Interviewer: The target is a universal stress protein from Flavobacteriaceae.

Target sequence: MKNILLLTDFSKNSINAIRYALNLFENDICTFHILNVRSPSGYAAVDLISADHESIYDNVIKKTKHKIYKLIVKLENEFENKNFSYDTLVSYNDFVAVINQIKKIKKIDLIVMGTNGATGAKEVIFGSNTINVLRKVNCPTLVIPEGCIYKLPKEILLPLDILDSLSGNAFKKLLVFAKNFTNTLHILRIKPTNEISIEEKNDKENISKFSKKLSFKYYRISNVPMQYAVSFYMQTHSIDLISLLVEKESFFDRFFTGSSTTKISYTINKPLLVFHN

Starting minibinder: PEKEMKELEKILDKEGPHTDEEIAEAMRLFRKIVKQKNPDDEEVVQRSLDMFGGIYQIMQNPEAFKEFLKNLFN

The two are predicted to dock like this:
Amino acid sequence: MKNILLLTDFSKNSINAIRYALNLFENDICTFHILNVRSPSGYAAVDLISADHESIYDNVIKKTKHKIYKLIVKLENEFENKNFSYDTLVSYNDFVAVINQIKKIKKIDLIVMGTNGATGAKEVIFGSNTINVLRKVNCPTLVIPEGCIYKLPKEILLPLDILDSLSGNAFKKLLVFAKNFTNTLHILRIKPTNEISIEEKNDKENISKFSKKLSFKYYRISNVPMQYAVSFYMQTHSIDLISLLVEKESFFDRFFTGSSTTKISYTINKPLLVFHN
Amino acid sequence: PEKEMKELEKILDKEGPHTDEEIAEAMRLFRKIVKQKNPDDEEVVQRSLDMFGGIYQIMQNPEAFKEFLKNLFN
Repeated sequence: MKNILLLTDFSKNSINAIRYALNLFENDICTFHILNVRSPSGYAAVDLISADHESIYDNVIKKTKHKIYKLIVKLENEFENKNFSYDTLVSYNDFVAVINQIKKIKKIDLIVMGTNGATGAKEVIFGSNTINVLRKVNCPTLVIPEGCIYKLPKEILLPLDILDSLSGNAFKKLLVFAKNFTNTLHILRIKPTNEISIEEKNDKENISKFSKKLSFKYYRISNVPMQYAVSFYMQTHSIDLISLLVEKESFFDRFFTGSSTTKISYTINKPLLVFHN
Repeated sequence: PEKEMKELEKILDKEGPHTDEEIAEAMRLFRKIVKQKNPDDEEVVQRSLDMFGGIYQIMQNPEAFKEFLKNLFN
């Protein structure tokens, strides 16, 4: 049984991400914890403390729980005869703190969220909440871009920075995720120069340990920033999902912030799955 | 593929720093050429990635491209 945390602010993007997750796990026994977090920054602390606030607080919680309940009814109708259970969570606390608490209490296996990006943008725009979860919560996290329609992730791209390693637990978690449906795991080692790191020297050995369980393609690209390498590969190959193994914050910053000086169209319109070591 | 190759060569033959627009056009042309290749041949795919890196270096620094070519042939 899997415990999946589904984050929602009731936007189309968050609802789309929820549907993506239910499709992805349609053959699994899952408990879906549907969480809405209302940030204290959206309300003055004084307003929350007043005697009238207890009545207002209760009404907002009831309304929010009703919205989640209506969503669950729709999901139950759409996903009939599945081994799914649903839980409703509403909180008025710090976004990251709430998620960390729930992860521990409910033993969350995966967090699913949508992007906060504006419509029509060609670039992937990650809101501060998404970035904070990816940086500060040690849990596998699946981020679904705006408008992304569910497709079984048969082709997964794993870009590696020069110091990323395939010897850790994050890589093993990715393989467990992929083993039942992925045709090919595309591993692309991206280097600033032609130098060969100790991590790169071990790549083929680490991959060979799992070659009977999954098909791999392994390539290297040098002298190109991460964003260009990933964009080029995705535009010349059919990729359904991108995965990252996060060890160092600098890789994370480069991947998500991008270069403001480039005029090259850089689009990540595929789901992003992040594992932590 | 002949047309895209010729256009790409024209951009790469220019001396000095390239504008962002020239870089984008060179990358677009190279992507078209690569899409016409068989993606199942791993040596062809790896060579295409090596060439993509080389094109990027040309666009940043012609002297870096000369050095890249020396290393590629050695």

Designer: Every structure and binding effect here is computed, not measured.

Interviewer: The first design combines I23L and Y56E. Binder Ile23 has no stable contact, while Tyr56 rests against target Val224, Pro225 and Tyr228. Does the pair hurt binding?

Designer: Yes, predicted binding falls sharply, and no reliable pose emerges. A charged glutamate probably suits that largely nonpolar patch poorly, though I23L may contribute.

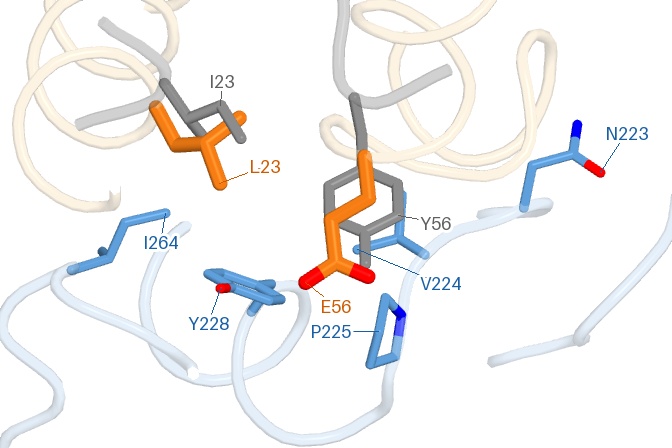
Y56E and I23L overlaid on the parent's pose, with target Val224, Pro225 and Tyr228; old side chains are gray, new ones orange and target residues blue. Only one of the repeated predictions is pictured each time, with dashes for its possible hydrogen bonds; the text counts only contacts that most of the models share.

Interviewer: Binder Phe30 touches target Phe232, and Lys66 has no regular partner. What do F30Y and K66F do together?

Designer: They greatly enhance predicted binding, giving a new parent sequence. Tyr30 keeps the Phe232 contact, and Phe66 meets target Tyr228. The binder shifts: its Arg31 lets go, while Phe65 and Leu69 in helix 4 join the interface. That added nonpolar contact may explain the gain, but neither replacement is isolated.

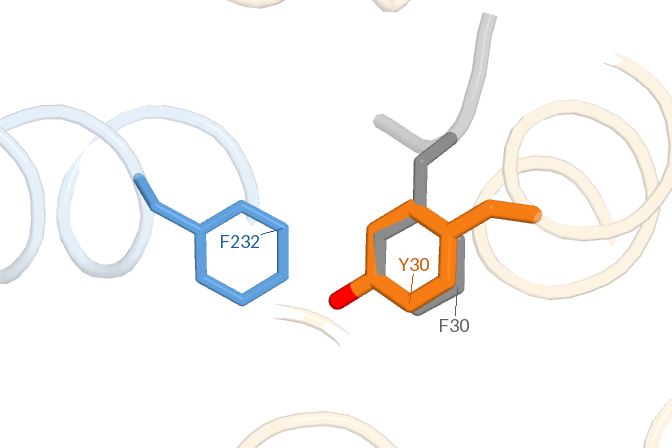
F30Y beside target Phe232.

Interviewer: Binder Pro39 makes no lasting contact, and Phe52 sits among target Ile221, Val224, Tyr228 and Phe232. Does P39D with F52Y outperform the parent sequence?

Designer: No, it is predicted to underperform. Asp39 finds no partner. Tyr52 hydrogen-bonds to Tyr228's backbone but loses Ile221, and the pose moves, disengaging binder Phe65 and Leu69. The bond may not repay that loss.

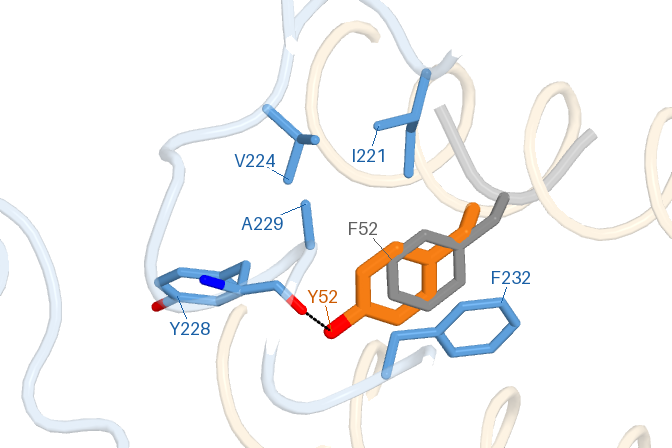
F52Y among target Ile221, Val224, Tyr228 and Phe232.

Interviewer: Binder Leu49 contacts target Tyr219, Ile221 and Phe232. Leu69 touches Tyr228 and Phe232, with a backbone hydrogen bond to target Gln235. Do L49Y and L69N hurt?

Designer: Yes, severely in the prediction, leaving no trustworthy pose. Tyrosine may be too bulky, or asparagine too polar, for these hydrophobic sites.

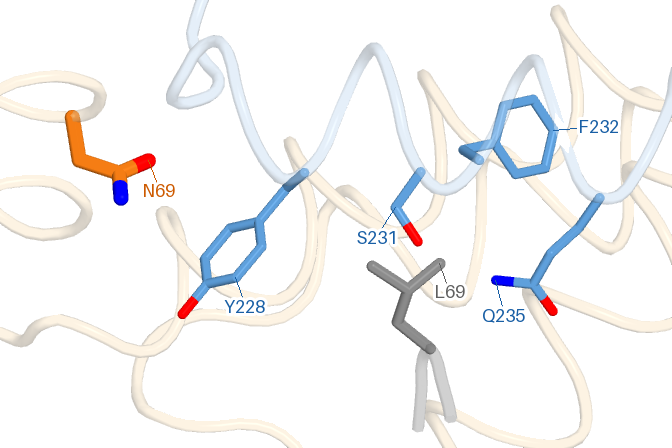
L69N overlaid on the parent's pose, near target Tyr228, Phe232 and Gln235.

Interviewer: Binder Tyr30 lies against target Phe232. What does Y30V do?

Designer: It leaves predicted binding about unchanged, so Tyr30 stays. Valine still reaches Phe232, and the binder resettles, gaining contacts with target Tyr228 through Asp20, Ile23 and Met27 while losing others. A ring seems dispensable here.

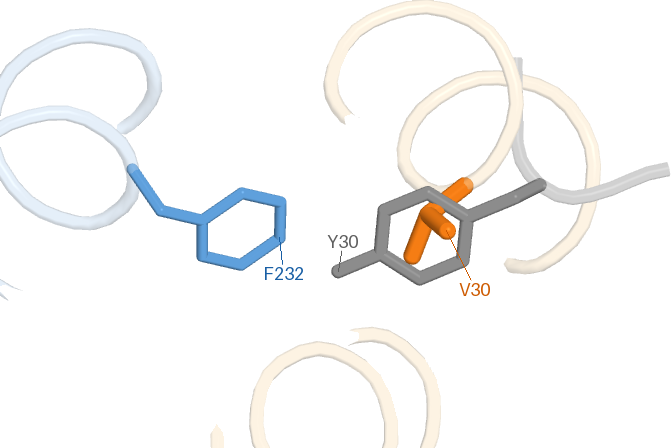
Y30V next to target Phe232.

Interviewer: Binder Phe52 touches target Ile221, Val224, Tyr228 and Phe232. Does F52L beat the parent sequence?

Designer: Yes, it is predicted to bind better and is carried forward. Leucine keeps only Phe232, but binder Phe65 now reaches Val224. A smaller nonpolar side chain perhaps lets helix 4 settle closer.

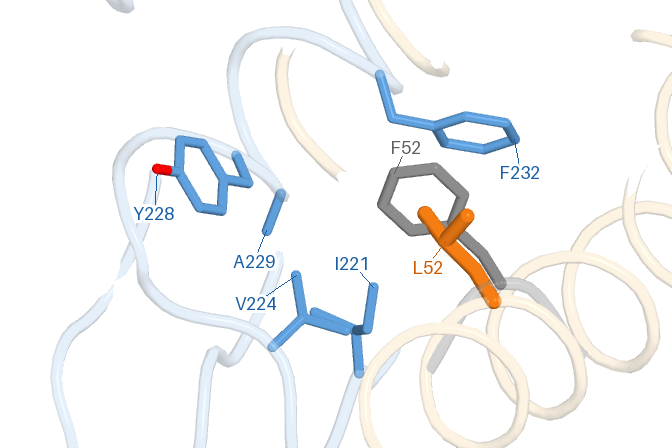
F52L with target Ile221, Val224, Tyr228 and Phe232.

Interviewer: Binder Gln46 touches target Tyr219 and hydrogen-bonds to Arg220, including its backbone. Does Q46E hurt?

Designer: Yes, modelled binding weakens. Glutamate keeps Tyr219 but loses the bonds to Arg220, despite their opposite charges. Glutamine's amide can donate a hydrogen bond to a backbone carbonyl and a carboxylate cannot, which may be the reason.

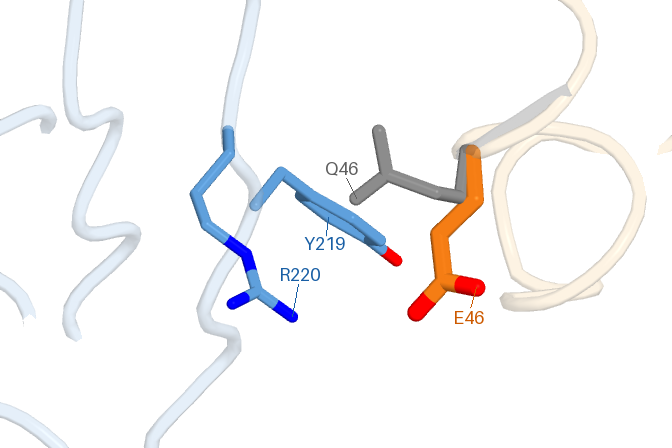
Q46E beside target Tyr219 and Arg220.

Interviewer: Binder Phe65 covers target Val224 and Tyr228. What is the effect of F65A?

Designer: It impairs predicted binding. Alanine, presumably too short, reaches neither. A new contact between binder Phe66 and target Tyr266 doesn't compensate.

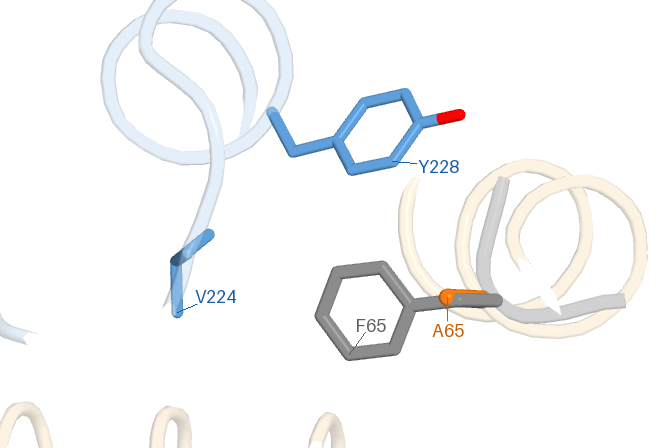
F65A with target Val224 and Tyr228.

Interviewer: Binder Lys37, in a loop, has no consistent target contact. Is K37M better than the parent sequence?

Designer: Yes, predicted binding improves, making this the new parent sequence. Methionine lies against target Thr236, while binder Pro39 and Val45 meet target His237, Pro39 also through a backbone hydrogen bond. An uncharged, flexible side chain probably helps the loop nestle in.

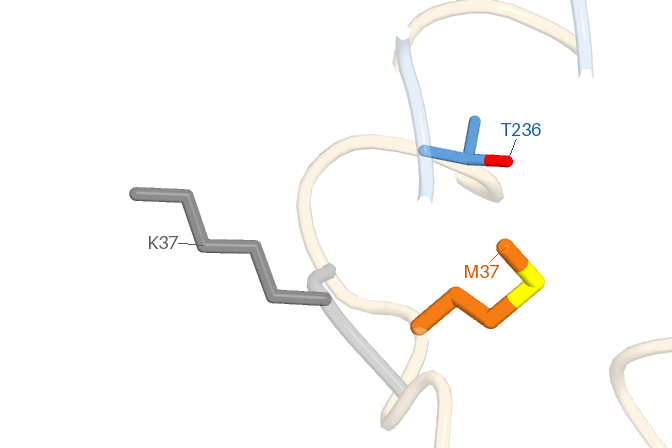
K37M near target Thr236.

Interviewer: Binder Glu42 forms a salt bridge with target Lys217 and touches Tyr219, while Lys70 grazes Gln235. Do E42P and K70E hurt?

Designer: No, computed binding is essentially unchanged, and the parent sequence stays. Proline keeps Tyr219, and Glu70 has no stable partner. Binder Asp40 takes over the salt bridge, possibly cushioning the loss.

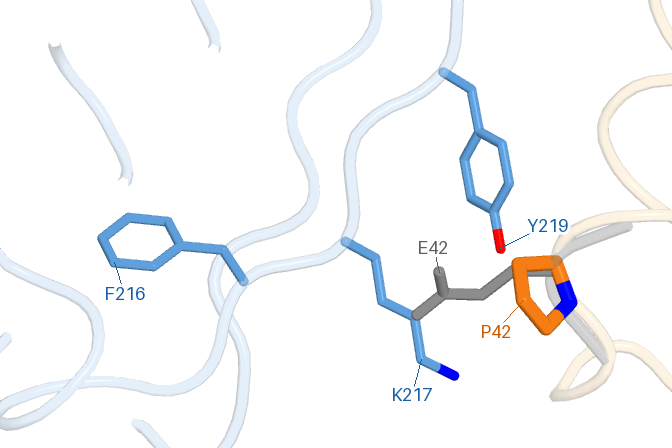
E42P beside target Lys217 and Tyr219.

Interviewer: Binder Pro62 only brushes target Tyr228. What does P62F do?

Designer: It weakens predicted binding. Phenylalanine also just skims Tyr228, so the contacts don't explain the drop. Proline may help shape the start of helix 4.

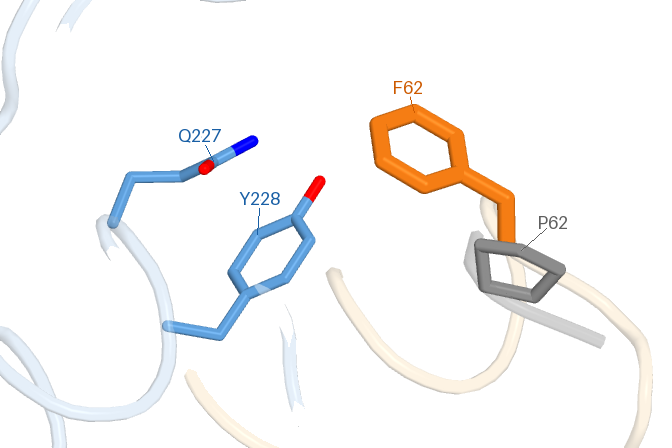
P62F near target Gln227 and Tyr228.

Interviewer: Binder Leu49 still contacts target Tyr219, Ile221 and Phe232, and Leu69 contacts Tyr228, Phe232 and Gln235. Does L49V with L69I outperform the parent sequence?

Designer: No, its predicted binding is weaker. Val49 loses Tyr219. Ile69 keeps the backbone bond but trades both aromatic rings for target Ser231. Leucine's shape seems to matter at one or both positions, beyond being hydrophobic.

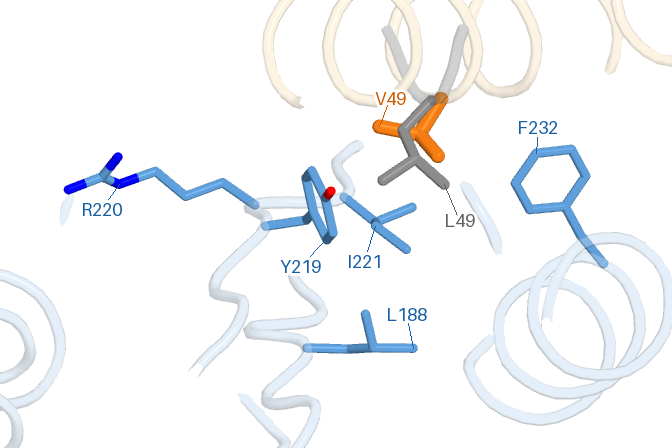
L49V among target Tyr219, Ile221 and Phe232.

Interviewer: Binder Phe65 rests on target Val224 and Tyr228, and Leu72 on Phe232. Do F65E and L72R hurt?

Designer: Yes, binding is expected to suffer. Glu65 loses its contacts, and Arg72 only grazes target Gln235. Binder Tyr56 leaves Tyr228 and Leu69 leaves Phe232, although Tyr56 and Gln57 gain interactions with target Asn223. As with alanine, losing the ring at 65 is a plausible cause, and the new charges may add to it.

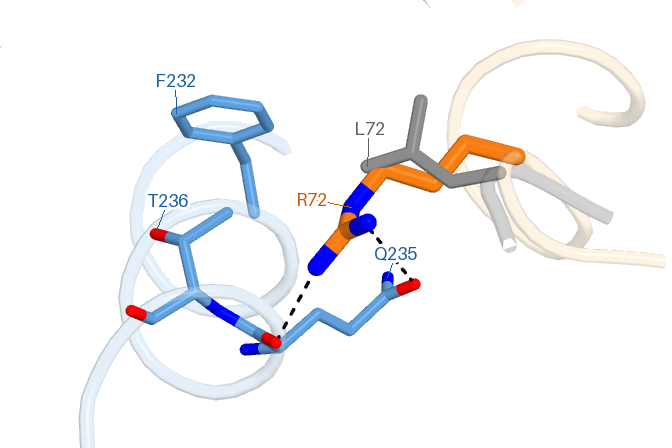
L72R with target Phe232, Gln235 and Thr236.

Interviewer: Binder Tyr30 touches target Phe232, and Glu42 pairs with Lys217 and touches Tyr219. What happens with Y30F and E42Q?

Designer: Predicted binding drops steeply, with no dependable pose. Losing the hydroxyl or the charge is an incomplete explanation, since designs with Val30 or Pro42 hold up. The cause remains unclear.

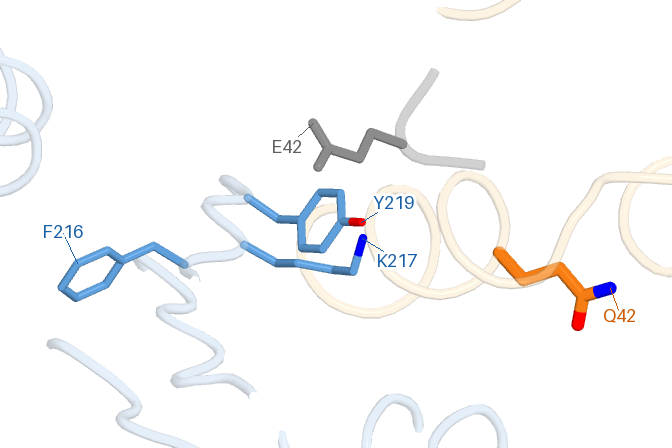
E42Q overlaid on the parent's pose, near target Lys217 and Tyr219.

Interviewer: Which design is best overall?

Designer: The one carrying F30Y, K37M, F52L and K66F. It is predicted to bind far better than the start, with a confidently modelled interface.

Final sequence: PEKEMKELEKILDKEGPHTDEEIAEAMRLYRKIVKQMNPDDEEVVQRSLDMLGGIYQIMQNPEAFFEFLKNLFN

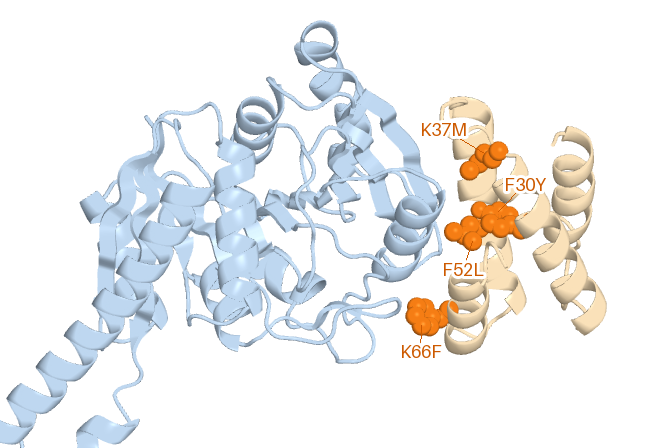
The final complex, with the target pale blue, the binder pale orange and side chains that differ from the start as orange spheres.

Interviewer: What does this target want from a binder?

Designer: The predictions favor nonpolar cover over target Val224, Tyr228 and Phe232. On the binder, that means aromatic rings at 56, 65 and 66 and leucines at 49, 52, 69 and 72, though only 52 and 65 are tested singly. Position 30 accepts tyrosine or valine. At the edges, they favor Met37 against target Thr236, Gln46 bonding to Arg220's backbone, and probably an acidic residue near Lys217.

They argue against charged or polar replacements on the hydrophobic patch, shrinking Phe65, reshaping Leu49 and Leu69 together, and putting phenylalanine at 62.